User: Which surface of the target, a DUF3883 domain-containing protein from Prevotella, does this nanobody cover?

Target: MLSVEDDGKTPRYIEVKTTTDSMNNPFYFSATEMRFSREHKEHYYLYRVYTLKQSGQQADVTLLHGSLEELSADPICYQAKVEL

Starting nanobody: EVQLVESGGGLVQPGGSLRLSCAASGVTISDYITGWFRQAPGKGREFVATHYEYGGYVRTNYADSVKGRFTISRDNAGNSVYLQMNSLRAEDTAVYYCLFIKIILPGGPRANLYWGQGTQVTVSS

Predicted structure:
Amino acid sequence: MLSVEDDGKTPRYIEVKTTTDSMNNPFYFSATEMRFSREHKEHYYLYRVYTLKQSGQQADVTLLHGSLEELSADPICYQAKVEL
Amino acid sequence: EVQLVESGGGLVQPGGSLRLSCAASGVTISDYITGWFRQAPGKGREFVATHYEYGGYVRTNYADSVKGRFTISRDNAGNSVYLQMNSLRAEDTAVYYCLFIKIILPGGPRANLYWGQGTQVTVSS
Repeated sequence: MLSVEDDGKTPRYIEVKTTTDSMNNPFYFSATEMRFSREHKEHYYLYRVYTLKQSGQQADVTLLHGSLEELSADPICYQAKVEL
Repeated sequence: EVQLVESGGGLVQPGGSLRLSCAASGVTISDYITGWFRQAPGKGREFVATHYEYGGYVRTNYADSVKGRFTISRDNAGNSVYLQMNSLRAEDTAVYYCLFIKIILPGGPRANLYWGQGTQVTVSS
């Protein structure tokens, strides 16, 4: 079953990122998602679902097990404060 | 046997709201990753939102263009998925499609897809 480990009891944390394009199409995630994936890396699973065709009945899937920190990611947004 | 029927589309002014519904039959909605895609004139289908839920664990994802304005929700008892669309803009004009995704594990991961027929959303003065 998708949502539990092989023991049938321990929950998996499932993240799904979809695209109509190839696996190489960039996808985005937040700093909160990154932290959660680090904290739960033994039970964190990312399913990359790609090549979604409007007339197709199937799509391709790649599974990534572990923390999102293992991906090659570039930050696209920064939050800052002026400390006085 | 799986049928997804969207409703709730229509014509609305900029800044207005619509709520889209997707009623499912032939499946139990809780077994699926559920979501919404849209297709503007002359463009391909693009991701809008997805909802995954098992037990108390819920994950939602949104396209950056709709974050803060759209909310996906799911009614397991009513076997339905919803998209609440607020602060609508002309750029949101599209046919909106409900999508159910079943991840198949034996023999390597792959996904079965079930699309609805689409419902038109038009945002215009």

Model: It covers the target's strands around Ile14 to Lys17, Tyr47 and Gln58 to Val61, plus the loop around Leu52 and the N-terminus. Numbering runs sequentially along each chain, without an antibody scheme. Every structure and binding verdict here comes from computation, not measurement.

User: Starting in the binder's CDR3, what about asparagine 112 to leucine? It hydrogen-bonds to target Gln58.

Model: The candidate is expected to be a weaker binder and has no reliable pose. Leucine cannot make that bond, which may matter in this setting.

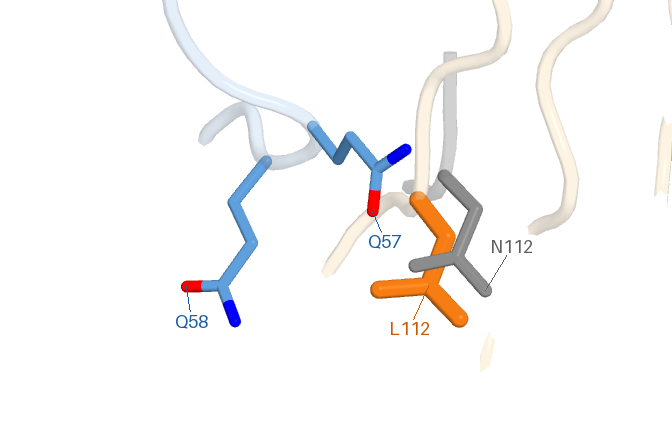
Asparagine 112 to leucine near Gln57 and Gln58, with the old side chain gray, the new one orange and target residues blue. In every panel, a dashed line is a polar contact in that particular model; the description keeps to bonds found in a majority of the models.

User: And tyrosine 54 to phenylalanine, in CDR2? It rests on target Met1 and Ser3.

Model: The modelled interface holds level, so the edit is not kept. Phe54 touches target Leu2, Ser3 and Ile14, suggesting the hydroxyl is dispensable.

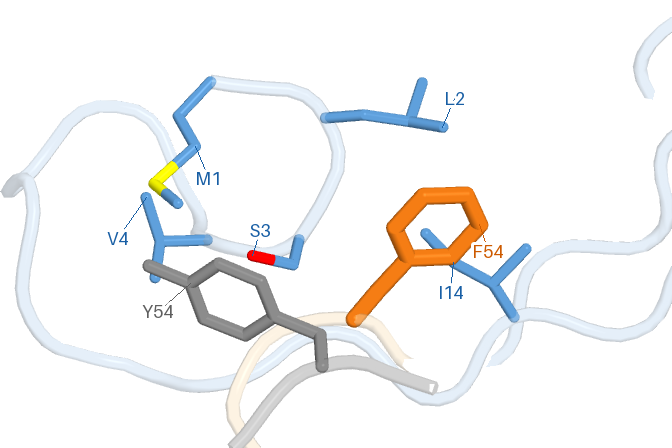
Tyrosine 54 to phenylalanine near target Met1, Leu2, Ser3 and Ile14.

User: Alanine 111 to glutamine? This CDR3 residue packs against target Ala59, and their backbones hydrogen-bond.

Model: It underperforms badly in silico, with no dependable placement. A longer side chain probably crowds the close backbone pairing.

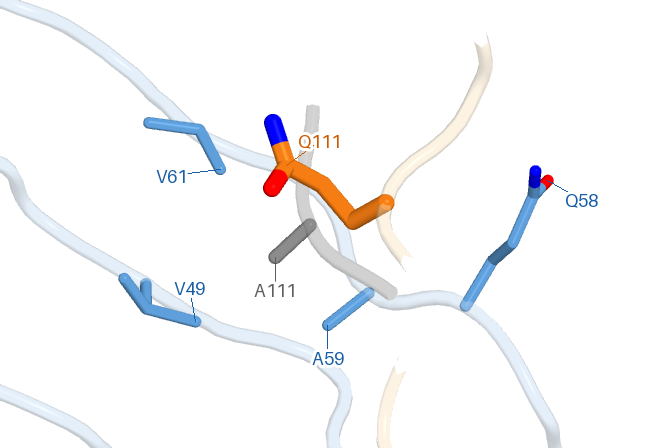
Alanine 111 to glutamine, overlaid on the earlier pose, near target Val49, Ala59 and Val61.

User: What about tyrosine 52 to histidine, arginine 59 to tyrosine and alanine 111 to serine? Besides Ala111's pairing, Tyr52 touches target Ile14, and Arg59 forms salt bridges with target Glu15 and Glu33.

Model: This candidate is far less likely to bind, by the model, and its pose is uncertain. Losing the salt bridges is a plausible cause, though no edit is isolated.

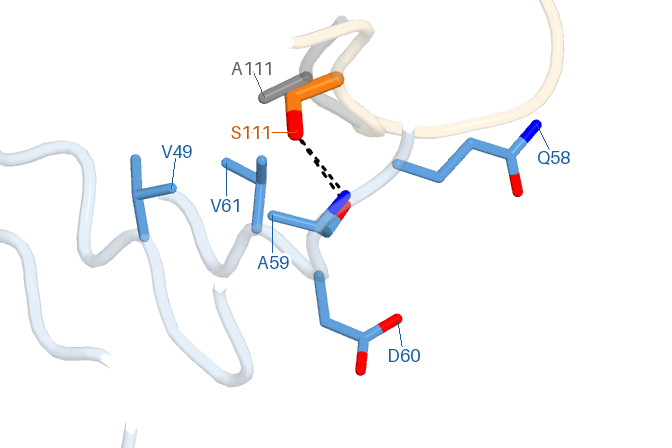
Alanine 111 to serine near target Val49, Ala59 and Val61.

User: Tyrosine 52 to arginine, tyrosine 57 to arginine and isoleucine 101 to leucine? Both tyrosines touch target Ile14, Tyr57 also meets its backbone, Tyr13 and Phe36, and Ile101 grazes Thr18.

Model: The modelled interface deteriorates sharply, leaving no clear arrangement. Two new charges may suit that largely hydrophobic patch poorly.

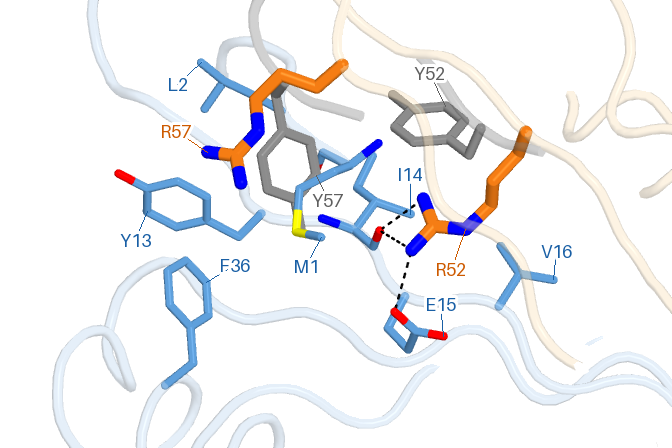
Tyrosines 52 and 57 to arginine near target Tyr13, Ile14 and Phe36.

User: Alanine 111 to tyrosine, where it pairs with target Ala59?

Model: A much weaker binder is expected, and the model cannot place it with confidence. The ring likely needs more room than the paired backbones leave.

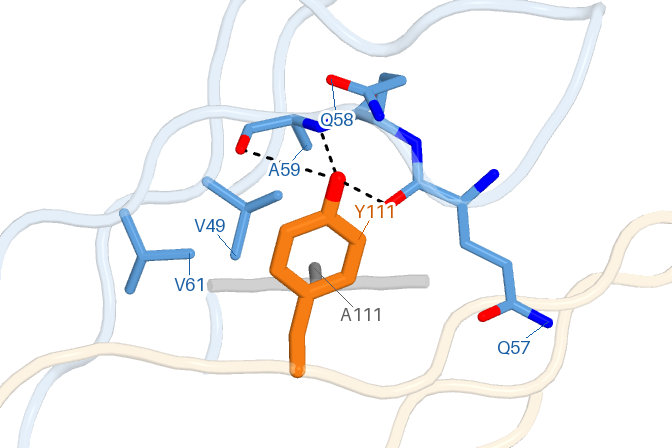
Alanine 111 to tyrosine near target Val49, Ala59 and Val61.

User: And alanine 111 to isoleucine, against that same Ala59?

Model: It also underperforms heavily in silico, without a settled pose. Polar, aromatic and branched replacements all fare poorly, pointing to size as the problem.

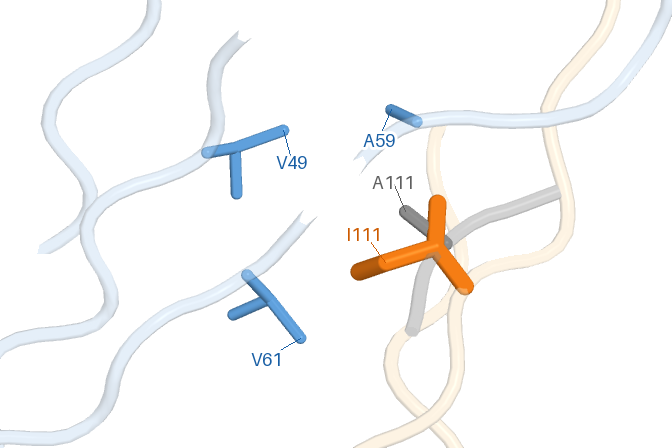
Alanine 111 to isoleucine near target Val49, Ala59 and Val61.

User: Tyrosine 52 to methionine, at the contact with target Ile14?

Model: By the model, binding is less likely, and the pose is unresolved. No contacts are available to explain why.

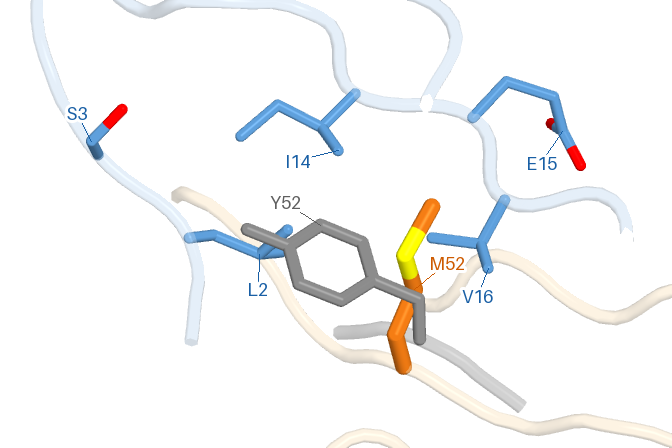
Tyrosine 52 to methionine near target Ile14, Glu15 and Val16.

User: Arginine 59 to histidine, alanine 111 to isoleucine and asparagine 112 to isoleucine? These contact the target's two glutamates, Ala59 and Gln58, respectively.

Model: The modelled interface deteriorates greatly, with no trustworthy pose. Ile111 does comparable damage alone, so this says little about the others.

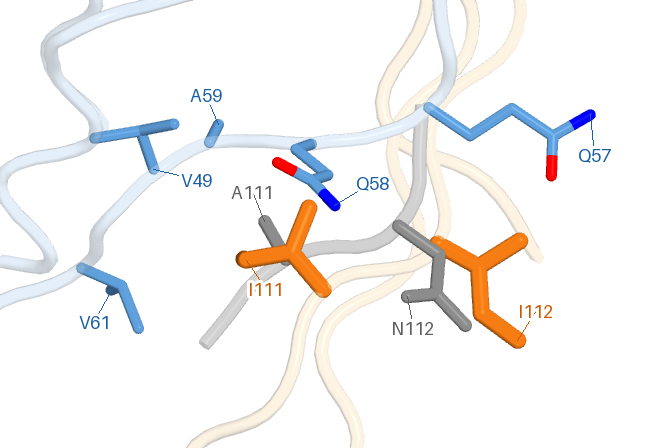
Alanine 111 and asparagine 112 to isoleucine near target Gln58 and Ala59.

User: Tyrosine 54 to arginine with arginine 110 to glutamate? Tyr54 lies on target Met1 and Ser3, while Arg110 only brushes Ala59 and Val61.

Model: The pair underperforms in silico and leaves the docking uncertain. Either the lost ring or the charge reversal could be responsible.

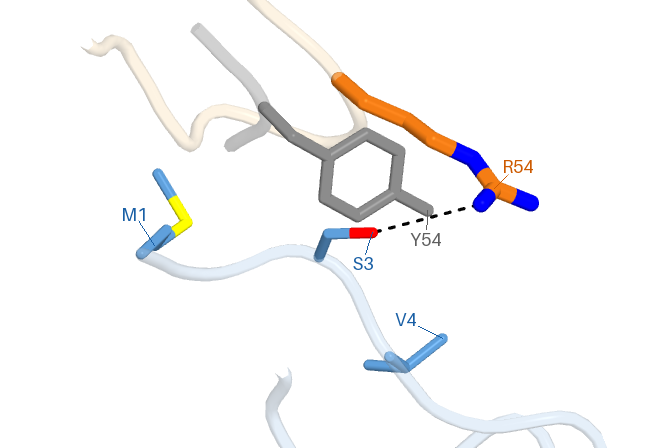
Tyrosine 54 to arginine near target Met1, Ser3 and Val4.

User: Leucine 105 to tyrosine? It sits in CDR3 against target Leu2 and Tyr47.

Model: Predicted binding is about the same, and leucine stays. Tyr105 only skims target Tyr47, suggesting that this packing is not essential.

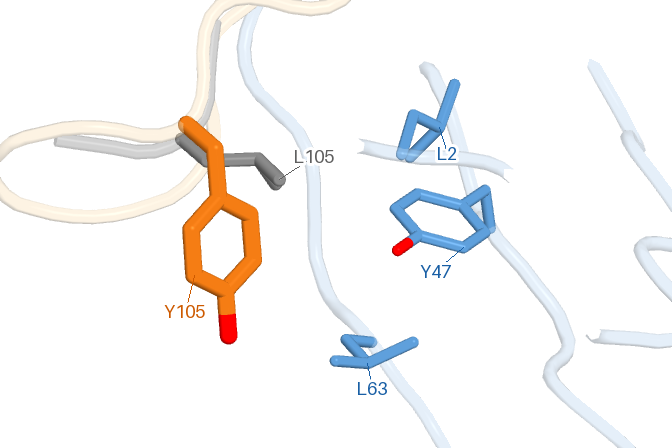
Leucine 105 to tyrosine near target Leu2, Tyr47 and Leu63.

User: Proline 109 to tyrosine with alanine 111 to methionine? They lie against target Val61 and Ala59, respectively.

Model: The candidate is expected to be a far weaker binder, with no convincing pose. Given the other results at 111, methionine is the likelier cause.

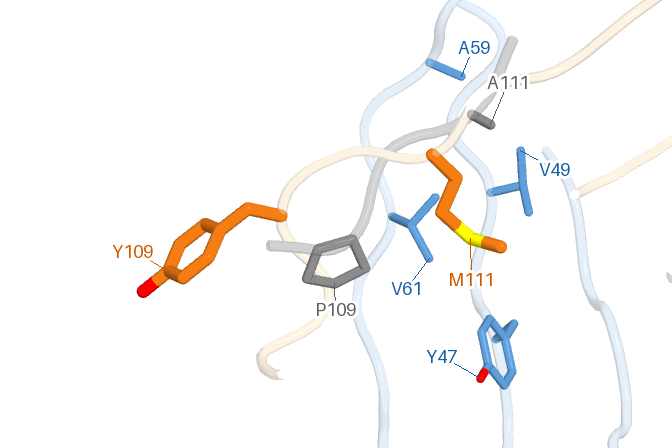
Alanine 111 to methionine and proline 109 to tyrosine near target Tyr47, Ala59 and Val61.

User: Arginine 59 to lysine, asparagine 112 to leucine and leucine 113 to tyrosine? The first two contact the target's glutamates and Gln58. Leu113 nestles among target Leu52 and Gln57 to Ala59, pairing backbones with Gln57.

Model: It is less likely to bind, by the model, which finds no firm placement. Lysine keeps the charge, and Leu112 alone already costs something here, so the cause is unclear.

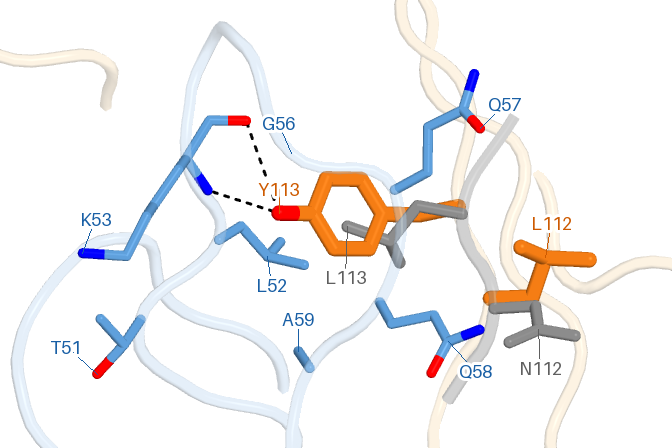
Leucine 113 to tyrosine and asparagine 112 to leucine near target Leu52, Gln57 and Gln58.

User: Arginine 110 to methionine with leucine 113 to tryptophan? One lightly touches target Ala59 and Val61, and the other fills that niche beside Leu52.

Model: The modelled interface deteriorates severely, and no pose is credible. Tryptophan may overfill the niche, though it is not tested alone.

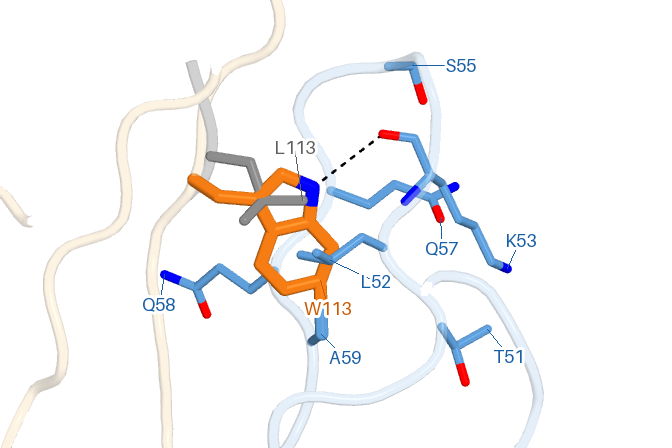
Leucine 113 to tryptophan near target Leu52, Gln57 and Ala59.

User: Tyrosine 54 to phenylalanine, proline 109 to tyrosine and leucine 113 to glutamine? They contact the target's N-terminus, Val61 and the Leu52 niche, respectively.

Model: This candidate outperforms in silico and becomes the working design. Phe54 packs on target Leu2 and Ile14. Tyr109 makes a backbone hydrogen bond with target Val61, plausibly because it has the amide hydrogen that proline lacks. Gln113 keeps the Gln57 pairing and adds bonds to the target backbone at Lys53 and Gln58. Phe54 alone is neutral, so these new bonds may explain the gain, but neither edit is isolated.

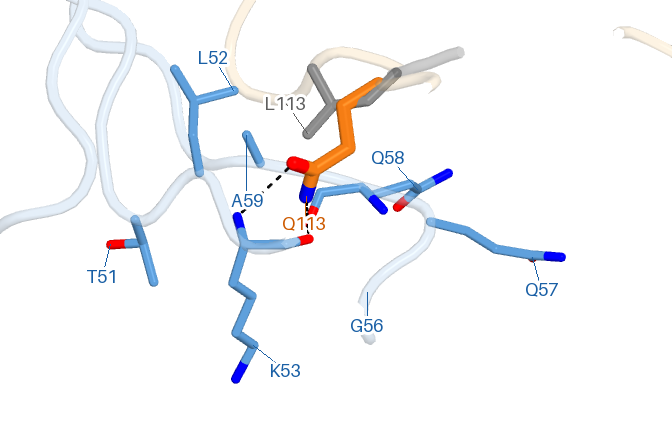
Leucine 113 to glutamine near target Leu52, Lys53, Gln57 and Gln58.

User: Tyrosine 52 to serine with asparagine 112 to leucine? Tyr52 now packs and hydrogen-bonds at target Glu15 and Val16, while Asn112 just grazes Gln57 and Gln58.

Model: A stronger binder is expected, and both edits join the working design. Neither new residue touches much, but binder Tyr57 regains target Ile14, and binder Arg59 packs against both glutamates. Serine may give these neighbors room. Leu112 perhaps costs less now that asparagine has no Gln58 bond to lose.

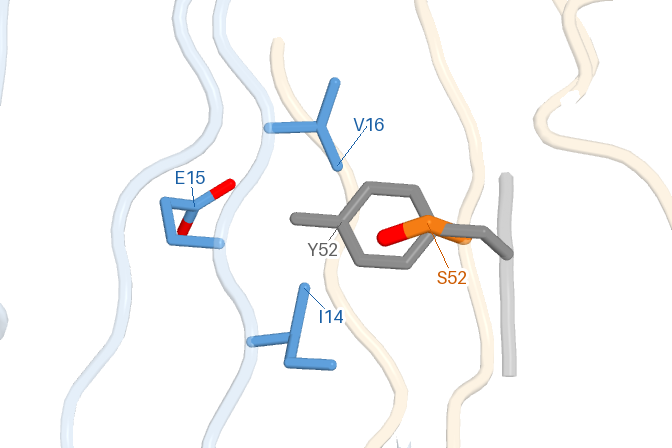
Tyrosine 52 to serine near target Ile14, Glu15 and Val16.

User: Leucine 99 to isoleucine? This CDR3 residue leans on target Leu52.

Model: The modelled interface improves, and the working design takes the edit. Ile99 keeps that contact, while binder Gln113 regains target Gly56 and the backbone of binder Gly116 bonds to target Gln54. The altered branching may seat this target loop better.

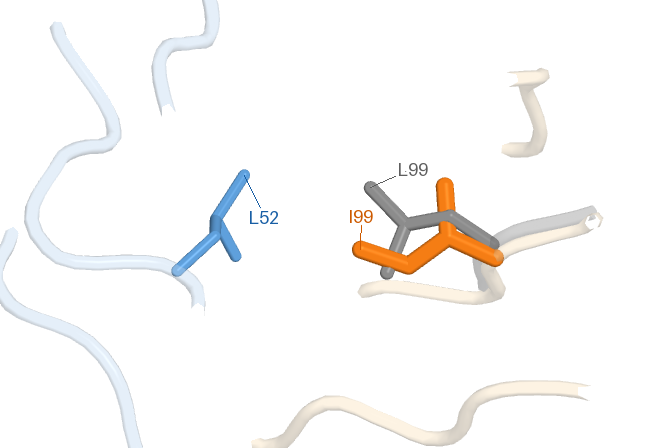
Leucine 99 to isoleucine beside target Leu52.

User: Leucine 105 to glutamine, alanine 111 to phenylalanine and leucine 112 to valine? Leu105 touches target Leu2, Ala111 pairs with Ala59, and Leu112 skims Gln57 and Gln58.

Model: Binding becomes far less likely, by the model, and the pose is in doubt. Bulk at 111 is again the likely cause, though the other edits may contribute.

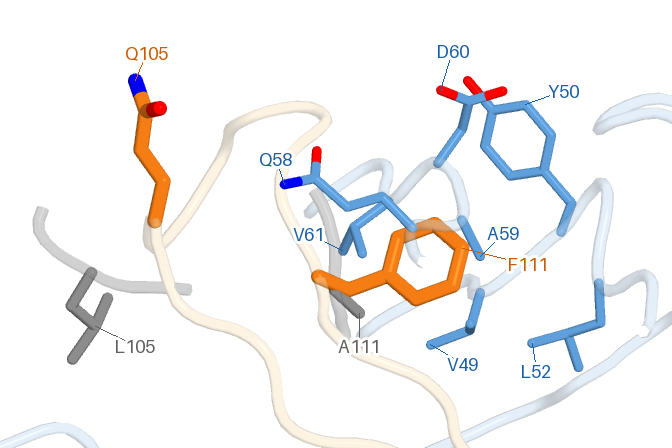
Alanine 111 to phenylalanine and leucine 105 to glutamine, overlaid on the earlier pose, with target Val49, Ala59 and Val61.

User: Glycine 108 to asparagine? It makes only faint contact with target Tyr47 and Val61.

Model: It performs about equally in silico, so glycine stays. Asn108 packs on target Tyr47, but binder Ile103 loses target Val61, perhaps an even trade.

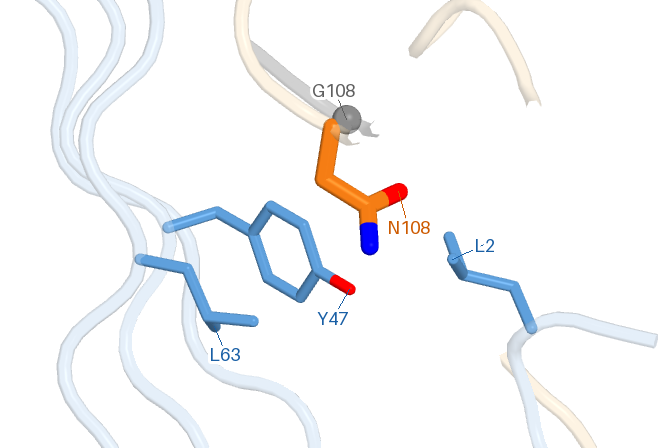
Glycine 108 to asparagine near target Leu2, Tyr47 and Leu63.

User: Which design comes out best overall?

Model: The one carrying Ser52, Phe54, Ile99, Tyr109, Leu112 and Gln113. It is expected to be a much stronger binder than the start, and its interface is predicted with confidence.

Final nanobody: EVQLVESGGGLVQPGGSLRLSCAASGVTISDYITGWFRQAPGKGREFVATHSEFGGYVRTNYADSVKGRFTISRDNAGNSVYLQMNSLRAEDTAVYYCIFIKIILPGGYRALQYWGQGTQVTVSS

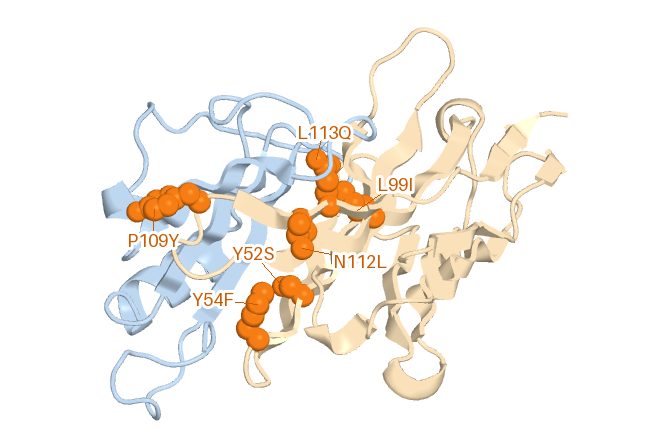
The final complex, with the target pale blue, the binder pale orange and the changed side chains as orange spheres.

User: What does this target want from a binder?

Model: The predictions favor a CDR3 whose backbone pairs with target Val61, Ala59 and Gln57 through binder positions 109, 111 and 113. That suggests an amide hydrogen at 109, a tiny alanine at 111 and a slender hydrogen-bonding glutamine at 113.

They also favor hydrophobic cover, with binder Phe37, Ile99, Ile101 and Trp115 around target Leu52, and aromatic rings at binder 54 and 57 over target Ile14. Binder Arg59 complements target Glu15 and Glu33, and binder Asn61 bonds to Glu15 and Lys17, although several of these residues are never tested alone. Serine at 52 and leucine at 112 are supported only as a pair, in the edited background.

Above all, the model disfavors enlarging Ala111. Large rings at 113, arginine in place of the CDR2 aromatics and replacement of Arg59 also look unpromising, on evidence from combined edits only.